Target, alkyl hydroperoxide reductase AhpD from Photobacterium: MSVIDDQIALLSSLLTKQTDLTNDNLVYATWAAALNSQSKYVVENISKQIKRPDVDTLQDIEYAISRMGVTNPYFIARQFVDIKQGGSLNSLHFQPLHALNIKNETAYHYACVVVSLMNGGHMCLASHVNSLLERNETEQSIDAAMRLAAVCCSLSKRTFIDDILNNNH

Starting nanobody, numbered sequentially along the chain: QVQLVESGGGLVQPGGSLRLSCAASRSLSLFLELGWYRQAPGKERESVASHYILGFIKYADSVKGRFTISRDNAKNTVYLQMNSLKPEDTAVYYCTTFDLSTEEESWGQGTQVTVSS

Predicted structure:
Amino acid sequence: MSVIDDQIALLSSLLTKQTDLTNDNLVYATWAAALNSQSKYVVENISKQIKRPDVDTLQDIEYAISRMGVTNPYFIARQFVDIKQGGSLNSLHFQPLHALNIKNETAYHYACVVVSLMNGGHMCLASHVNSLLERNETEQSIDAAMRLAAVCCSLSKRTFIDDILNNNH
Amino acid sequence: QVQLVESGGGLVQPGGSLRLSCAASRSLSLFLELGWYRQAPGKERESVASHYILGFIKYADSVKGRFTISRDNAKNTVYLQMNSLKPEDTAVYYCTTFDLSTEEESWGQGTQVTVSS
């Protein structure tokens, strides 16, 4: 029994057994988690089960990672500091989402949920969850994406841990 | 684009009260931030009050204890209750939103508040 057997089983179940998060939504959530994890271990495990998506899909996922990489920490900071400047779209130089030619907006929001959870961006997480609920996505599907994000956070640590501990064998 | 329509401005004596309203064209639950800004003549626009998606509320130091932001989700309406008004509160008040689902911010056209004896 390995100390990560539960996490491997959870990831495998989310990718191959559960039926709530499917099709593009599963692809976007999975590859957003893999790429945002910055872990070759996670990417390699996911690649075995979910084929690398096409270039247009990867572009949507990259937008989610890039843009949430800004909004997640920025809106955490806005919660805790009391300054009168900023807080506007102009302060972040964001184009509106419709100008980005997003291929699949619902799946993009799943990617944003995953990225926001992994980055600790609780306000952005809530916003994207509410957007999915308004799009009639189920709580079951959204929870599957959140479990996927959480397990990838856990597994992302394995390369460093294994390198440190196995070099002592 | 979210449409925002402010109302409730007017002329009031020092010490008086006003309640500003802002009707939004979409559900308030979608907005990461709902807020009120103001701009006095010859001054820069400044944040007055912000209501964040998870219930965090911020006020400018100059209005703390006197102003209260609130919302009615059923009416898609945000309010600013302004008590103990002072001449320095005279400004055009703007309702603002940041909708992360469209990654757009929206501003109303503003409502004038004048505090004068």
């Amino acid at each position: 029994m390995s100390v990560i057997d539960d996490q491997i089983a959870l990831l495998s179940s989310l990718l191959t057994k559960q039926t709530d998060l499917t099709n593009d939504n599963l692809v976007y959530a999975t590859w957003a988690a893999a790429l945002n994890s910055q872990s070759k271990y996670v990417v390699e495990n996911i690649s075995k089960q979910i084929k690398r998506p096409d270039v247009d899909t990867l572009q949507d996922i990259e937008y989610a990672i890039s843009r949430m990489g800004v909004t997640n920490p920025y809106f955490i900071a806005r919660q805790f500091v009391d300054i009168k400047q900023g807080g506007s779209l102009n302060s972040l130089h964001f184009q509106p989402l419709h100008a980005l030619n997003i291929k699949n907006e619902t799946a993009y929001h799943y990617a944003c949920v995953v990225v926001s959870l992994m980055n600790g961006g609780h306000m952005c997480l809530a916003s994207h969850v509410n957007s999915l609920l308004e799009r009639n996505e189920t709580e079951q599907s959204i929870d599957a994406a959140m479990r996927l994000a959480a397990v990838c956070c856990s597994l992302s640590k394995r390369t460093f841990i294994d390198d440190i501990l196995n070099n002592n064998h | 684009q979210v449409q925002l329509v402010e109302s409730g401005g007017g002329l009031v004596q020092p010490g008086g009260s006003l309640r500003l309203s802002c009707a939004a064209s979409r559900s308030l639950s979608l907005f990461l931030e709902l807020g009120w800004y103001r701009q006095a003549p010859g001054k820069e626009r400044e944040s007055v009050a912000s209501h964040y998606i998870l219930g965090f509320i911020k006020y400018a130091d100059s209005v703390k204890g006197r102003f209260t932001i609130s919302r009615d989700n059923a009416k898609n309406t945000v309010y600013l209750q302004m008590n103990s008004l002072k001449p320095e509160d005279t400004a055009v008040y703007y309702c603002t939103t940041f909708d992360l689902s469209t990654e757009e911010e929206s501003w109303g056209q503003g409502t004038q508040v004048t505090v004068s004896s």

All structures and binding outcomes here were computed rather than measured.

## F98K and S101N

With F98K and S101N in CDR3, predicted binding fell far below that of the template (the best design so far), and the variant had no reliable pose. The binder's F98 had packed against target F75, while S101 had only grazed the target. Lysine may have been unwelcome near the target's positive R78.

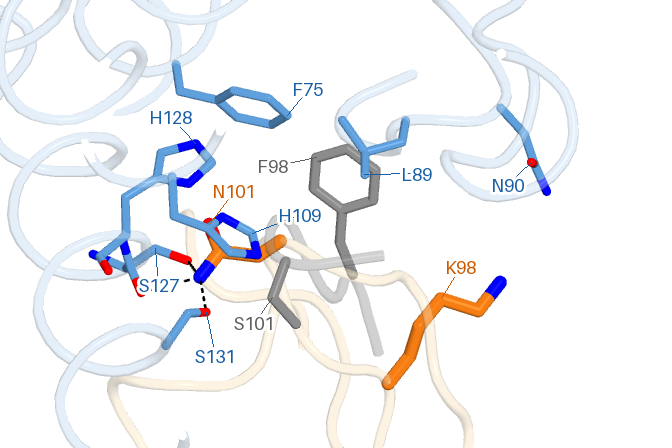
F98K and S101N near target F75, L89 and S127, with old side chains gray, new ones orange and target residues blue. In every panel, a dashed line is a polar contact in that particular model; the text counts only contacts that most of the models share.

## L30Y and E105R

Had L30Y and E105R been adopted, the target was expected to be held far more weakly. CDR1's L30 had rested on target E134, and CDR3's E105 had touched target S88 and hydrogen-bonded to the L89 backbone. Arginine reversed the charge and could not accept such a bond, a possible cause, though the pose was uncertain.

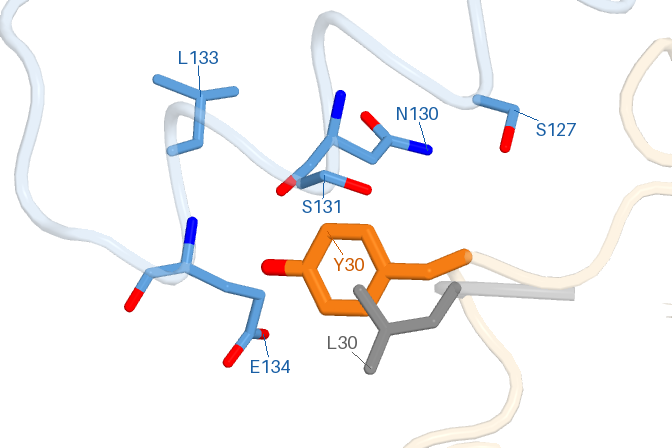
L30Y, laid onto the earlier pose, near target N130 and E134.

## L30M and F98V

L30M and F98V lowered predicted binding relative to the template. Both kept nonpolar side chains where the binder had met target E134 and F75, but valine shortened the reach toward F75. Without a dependable pose, neither could be singled out.

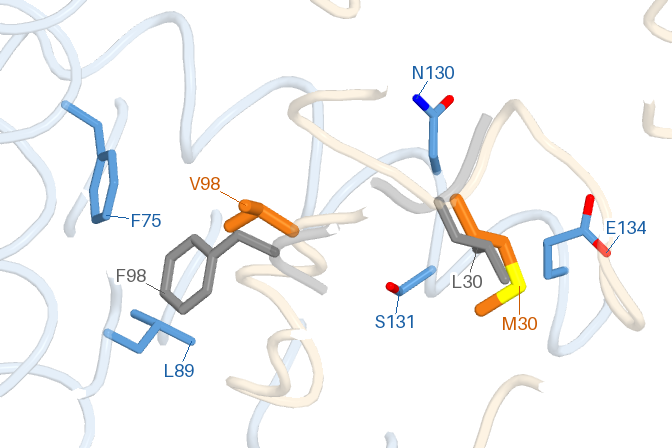
L30M and F98V near target E134, F75 and L89.

## I53N and F56L

With I53N and F56L in CDR2, modelled binding went down and the placement became unclear. The binder's I53 had covered target M123, A126 and S127, a largely nonpolar patch that probably suited asparagine poorly. Leucine also removed the ring lying against target Q79.

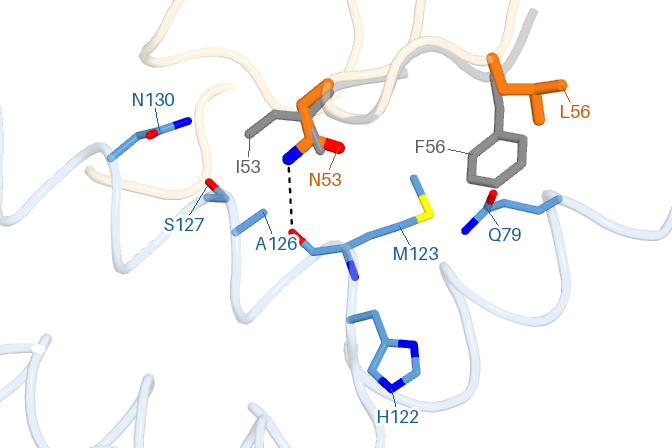
I53N and F56L near target M123, A126 and Q79.

## F56Y and K58R

F56Y and K58R yielded a binder predicted to be about equivalent to the template, which was retained. Tyrosine preserved the packing on target Q79. Arginine kept CDR2's hydrogen bonds to the target backbone at R78 and V81, packed on Q79 and D82, and formed a salt bridge with D82. Its closeness to the positive R78 may have offset those gains.

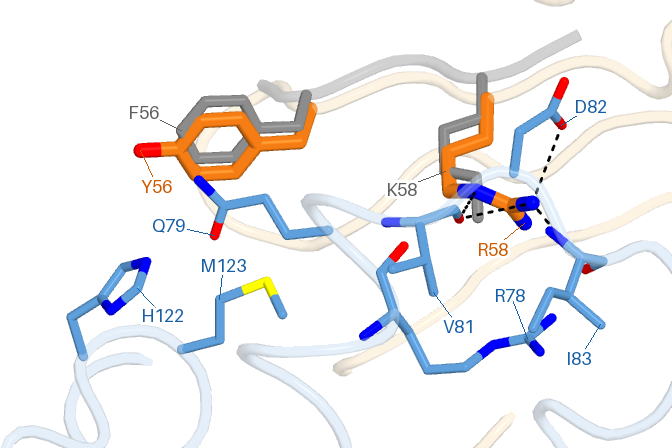
F56Y and K58R near target R78, Q79, V81 and D82.

## S101G and E105L

For S101G and E105L, computed binding was much lower, with no trustworthy pose. Glycine may have loosened CDR3, while leucine could not replace the hydrogen bond from the binder's E105 to the backbone of target L89.

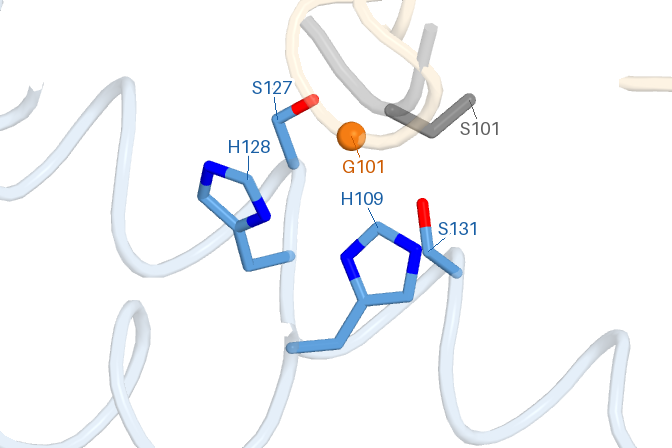
S101G near target H109, S127, H128 and S131.

## S29L and F56L

The prediction for S29L and F56L was reduced binding. CDR1's S29 had bonded to target N130 through its backbone, which leucine could in principle also do. The loss of the ring against target Q79 was therefore a suspect, but the pose was too uncertain to tell.

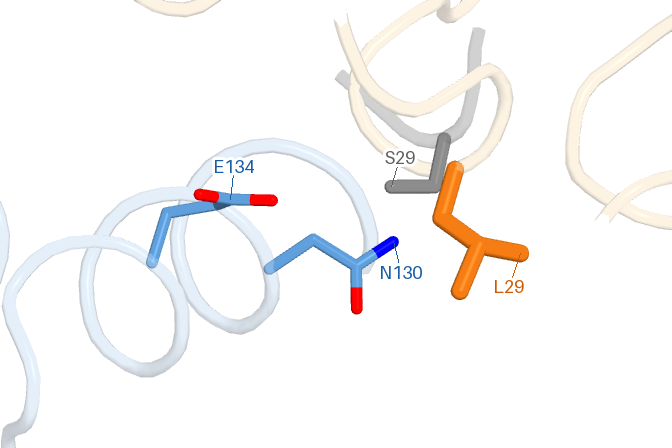
S29L near target N130 and E134.

## S27V and S101R

With S27V and S101R, the target was expected to be held more weakly. Both binder serines had made only glancing contact, at target E134 and around S127 and S131 respectively. Those contacts did not explain the decline, and no clear pose emerged.

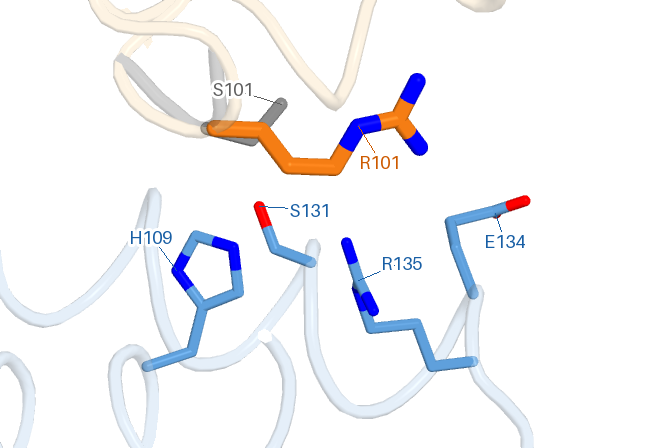
S101R near target H109, S131, E134 and R135.

## E33I and L100E

E33I and L100E raised predicted binding, and the variant became the template. In CDR1, isoleucine packed on target F75, which glutamate had scarcely reached. In CDR3, L100 had only packed against target C124, S127 and H128; E100 hydrogen-bonded to T71, S127 and H128 while packing on T71, F75 and C124. Each new side chain seemed better matched to its surroundings, though their shares could not be separated. The binder's K58 also gained a salt bridge with target D82, and its S101 a backbone hydrogen bond to S127.

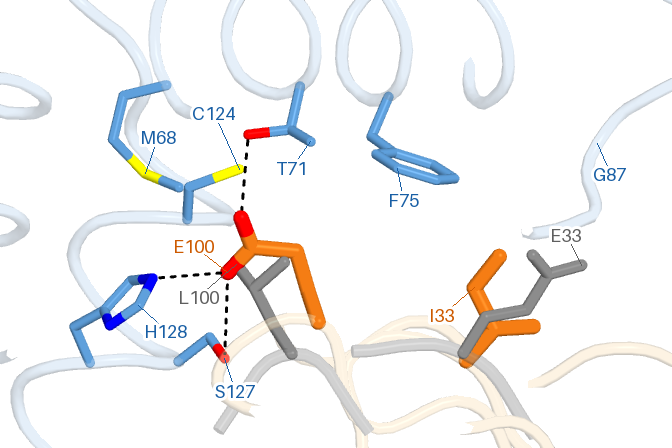
E33I and L100E near target T71, F75, S127 and H128.

## I33L and L54Y

With I33L and L54Y, modelled binding went down. Leucine lost the packing on target F75 and merely brushed G87, suggesting that shape mattered as well as hydrophobicity. In CDR2, tyrosine kept contact with target H122 but traded M123 for A126. The binder's K58 also lost its salt bridge.

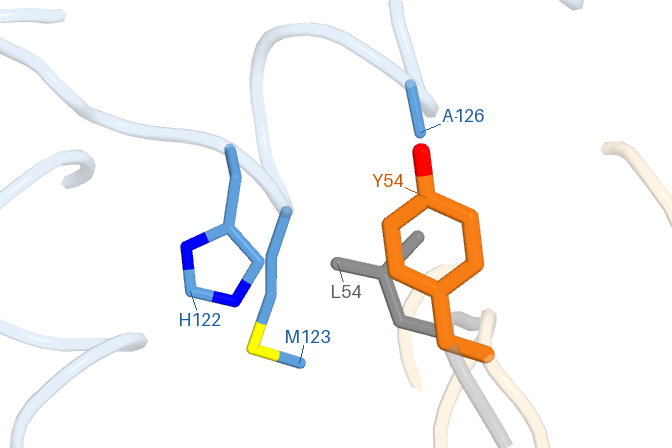
L54Y near target H122, M123 and A126.

## S27D and S101D

S27D and S101D yielded a far looser binder in the prediction. D27 brought a negative charge close to target E134. D101 kept a hydrogen bond to target S131, added one to H109 and formed a salt bridge with R135, but gave up serine's contacts with S127 and H128. The binder's E100 also lost target T71, so the new salt bridge apparently did not pay for the disruption.

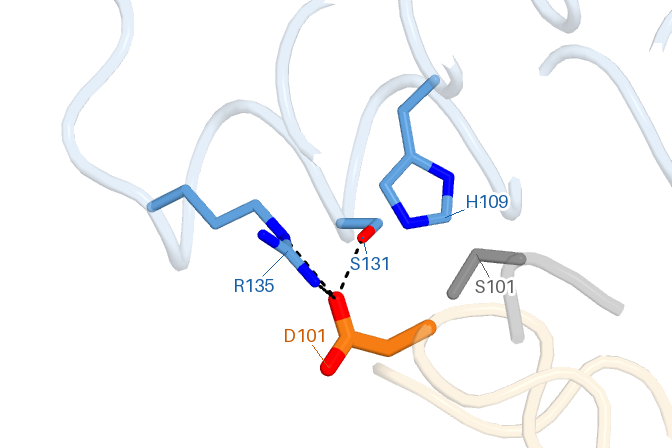
S101D near target H109, S131 and R135, with the old binder laid onto the new pose.

## Y52G and L54V

For Y52G and L54V, predicted binding was much lower, and the binder could not be placed reliably. Its Y52 had packed on target Q79 and M123, and its L54 on H122 and M123. Shrinking both probably stripped away much of CDR2's contact surface.

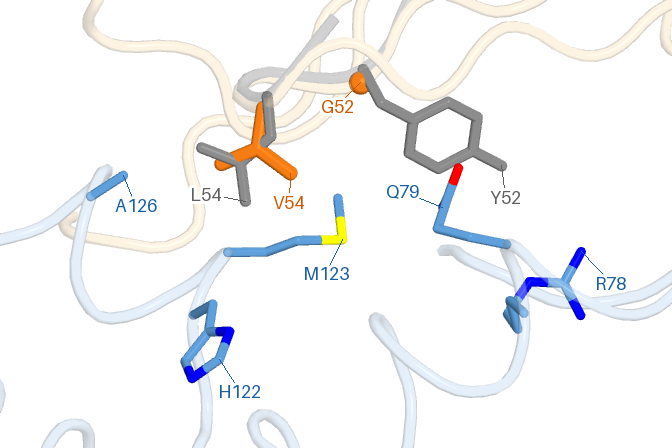
Y52G and L54V near target Q79, H122 and M123.

## T102Q and E105N

The prediction for T102Q and E105N was sharply reduced binding, without a settled pose. The binder's T102 had paired backbone to backbone with target L97, and its E105 had lain against S88. Losing threonine's branching may have disturbed that pairing, or the glutamate's charge may have mattered.

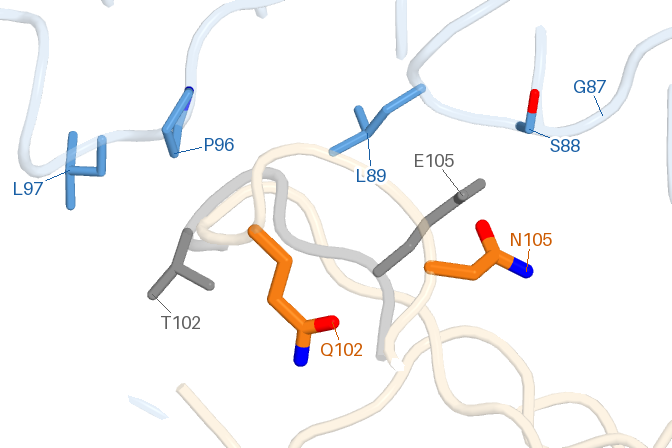
T102Q and E105N, laid onto the earlier pose, near target S88, L89 and L97.

## S29N and E103M

With S29N and E103M, the target was expected to be held more tightly, and both were carried into the template. N29 kept the backbone hydrogen bond to target N130. In CDR3, methionine gave up a salt bridge with target R67, kept the packing on L89 and F94, and added T71. A nonpolar side chain plausibly suited that pocket better, although it was not tested alone.

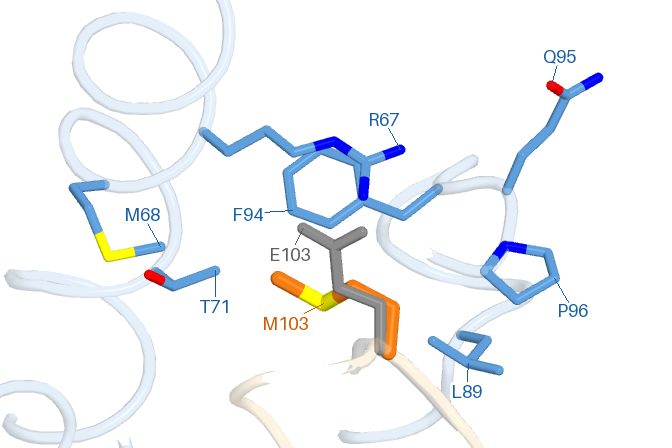
E103M near target R67, T71, L89 and F94.

## L54M and S101I

L54M and S101I put predicted binding far below the template's, leaving no credible pose. The binder's L54 had fitted against target H122, M123 and A126, a fit that methionine may have altered. Isoleucine lacked the hydroxyl with which the binder's S101 had bonded to target S131.

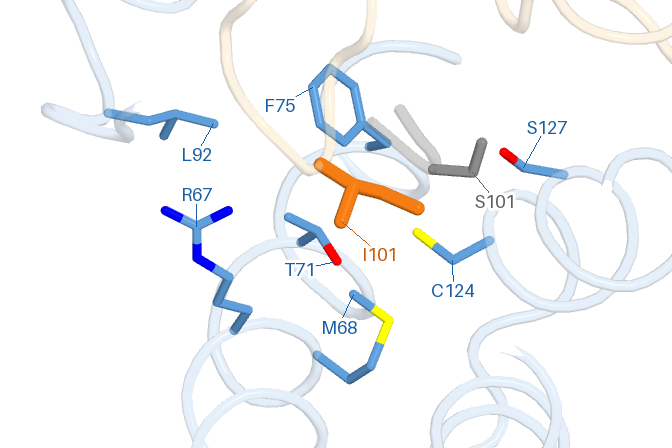
S101I, laid onto the earlier pose, with target T71, F75, C124 and S127.

## L30F and F56W

With L30F and F56W, computed binding went down. F30 kept target E134 and added packing on N130 and a backbone hydrogen bond to S127. W56 kept target Q79, bonded to its backbone and reached F80. However, the binder's E100 and S101 both lost their hydrogen bonds to S127, suggesting that the added bulk came at CDR3's expense.

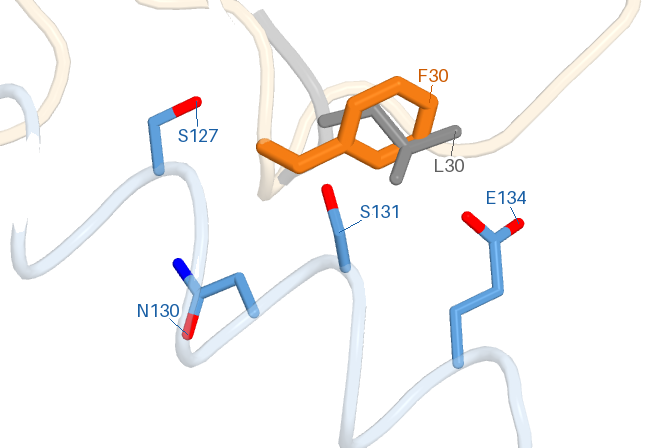
L30F near target S127, N130 and E134.

## F98A and S101Y

F98A and S101Y yielded a binder predicted to be looser. Alanine still touched target L89 but no longer F75. Tyrosine packed on target L97, Y108, H109 and H128 and hydrogen-bonded to the target's E105 and R135. Yet serine's bonds to S127 and S131 disappeared, as did the bond from the binder's E100 to S127, which may have outweighed the new contacts.

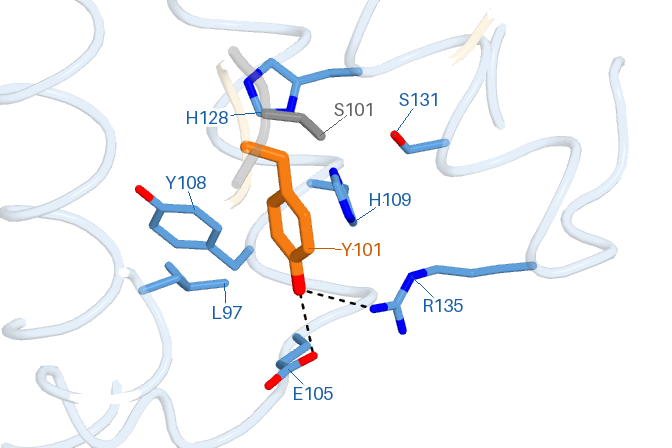
S101Y near target Y108, H109, H128 and R135.

## L32I and F98E

For L32I and F98E, predicted binding was higher, and both were kept. In CDR1, isoleucine retained target F75 and M123 and added C124 and S127. E98 gave up F75 but stayed against target L89, hydrogen-bonded to its backbone and formed a salt bridge with R78. An aromatic ring was thus dispensable in this variant, perhaps because glutamate complemented the nearby charge, though the gain belonged to the pair.

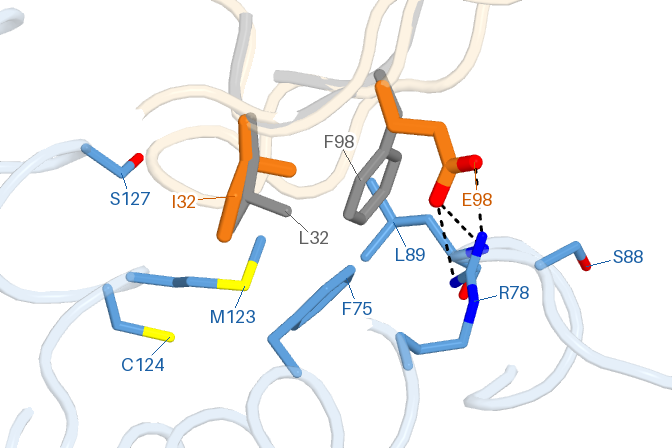
L32I and F98E near target F75, R78, L89 and C124.

## What the predictions favored

The best design carried S29N, L32I, E33I, F98E, L100E and E103M. It had a confidently modelled interface and was predicted to bind far better than the starting nanobody.

Final sequence: QVQLVESGGGLVQPGGSLRLSCAASRSLNLFIILGWYRQAPGKERESVASHYILGFIKYADSVKGRFTISRDNAKNTVYLQMNSLKPEDTAVYYCTTEDESTMEESWGQGTQVTVSS

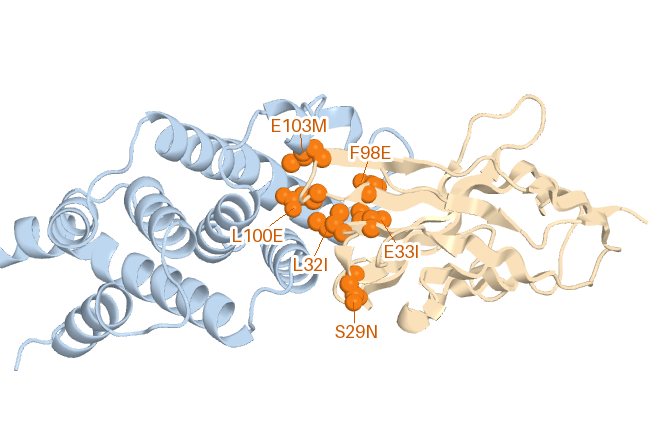
The final complex, with the target pale blue, the binder pale orange and side chains that differ from the start as orange spheres.

The predictions favored nonpolar cover for the target's helical face: binder I32 and I33 on F75, I32, Y52 and I53 on M123, and L54 on H122 and A126. They also favored methionine at binder 103, against target T71 and F94, and phenylalanine or tyrosine at 56, against Q79.

Charges fared well where they had partners: binder E98 with target R78, K58 with D82, and E100 with the hydrogen-bonding groups of T71, S127 and H128. Backbone bonds from binder N29 to target N130 and from T102 to L97 persisted.

Every variant that replaced binder L30, L54, S101 or E105 was predicted to bind less well, though each carried a second substitution. The predictions argued for keeping those residues, especially the small, polar S101, and against shrinking CDR2's packing side chains, placing an acid beside target E134, or adding bulk at the cost of the hydrogen bonds to target S127.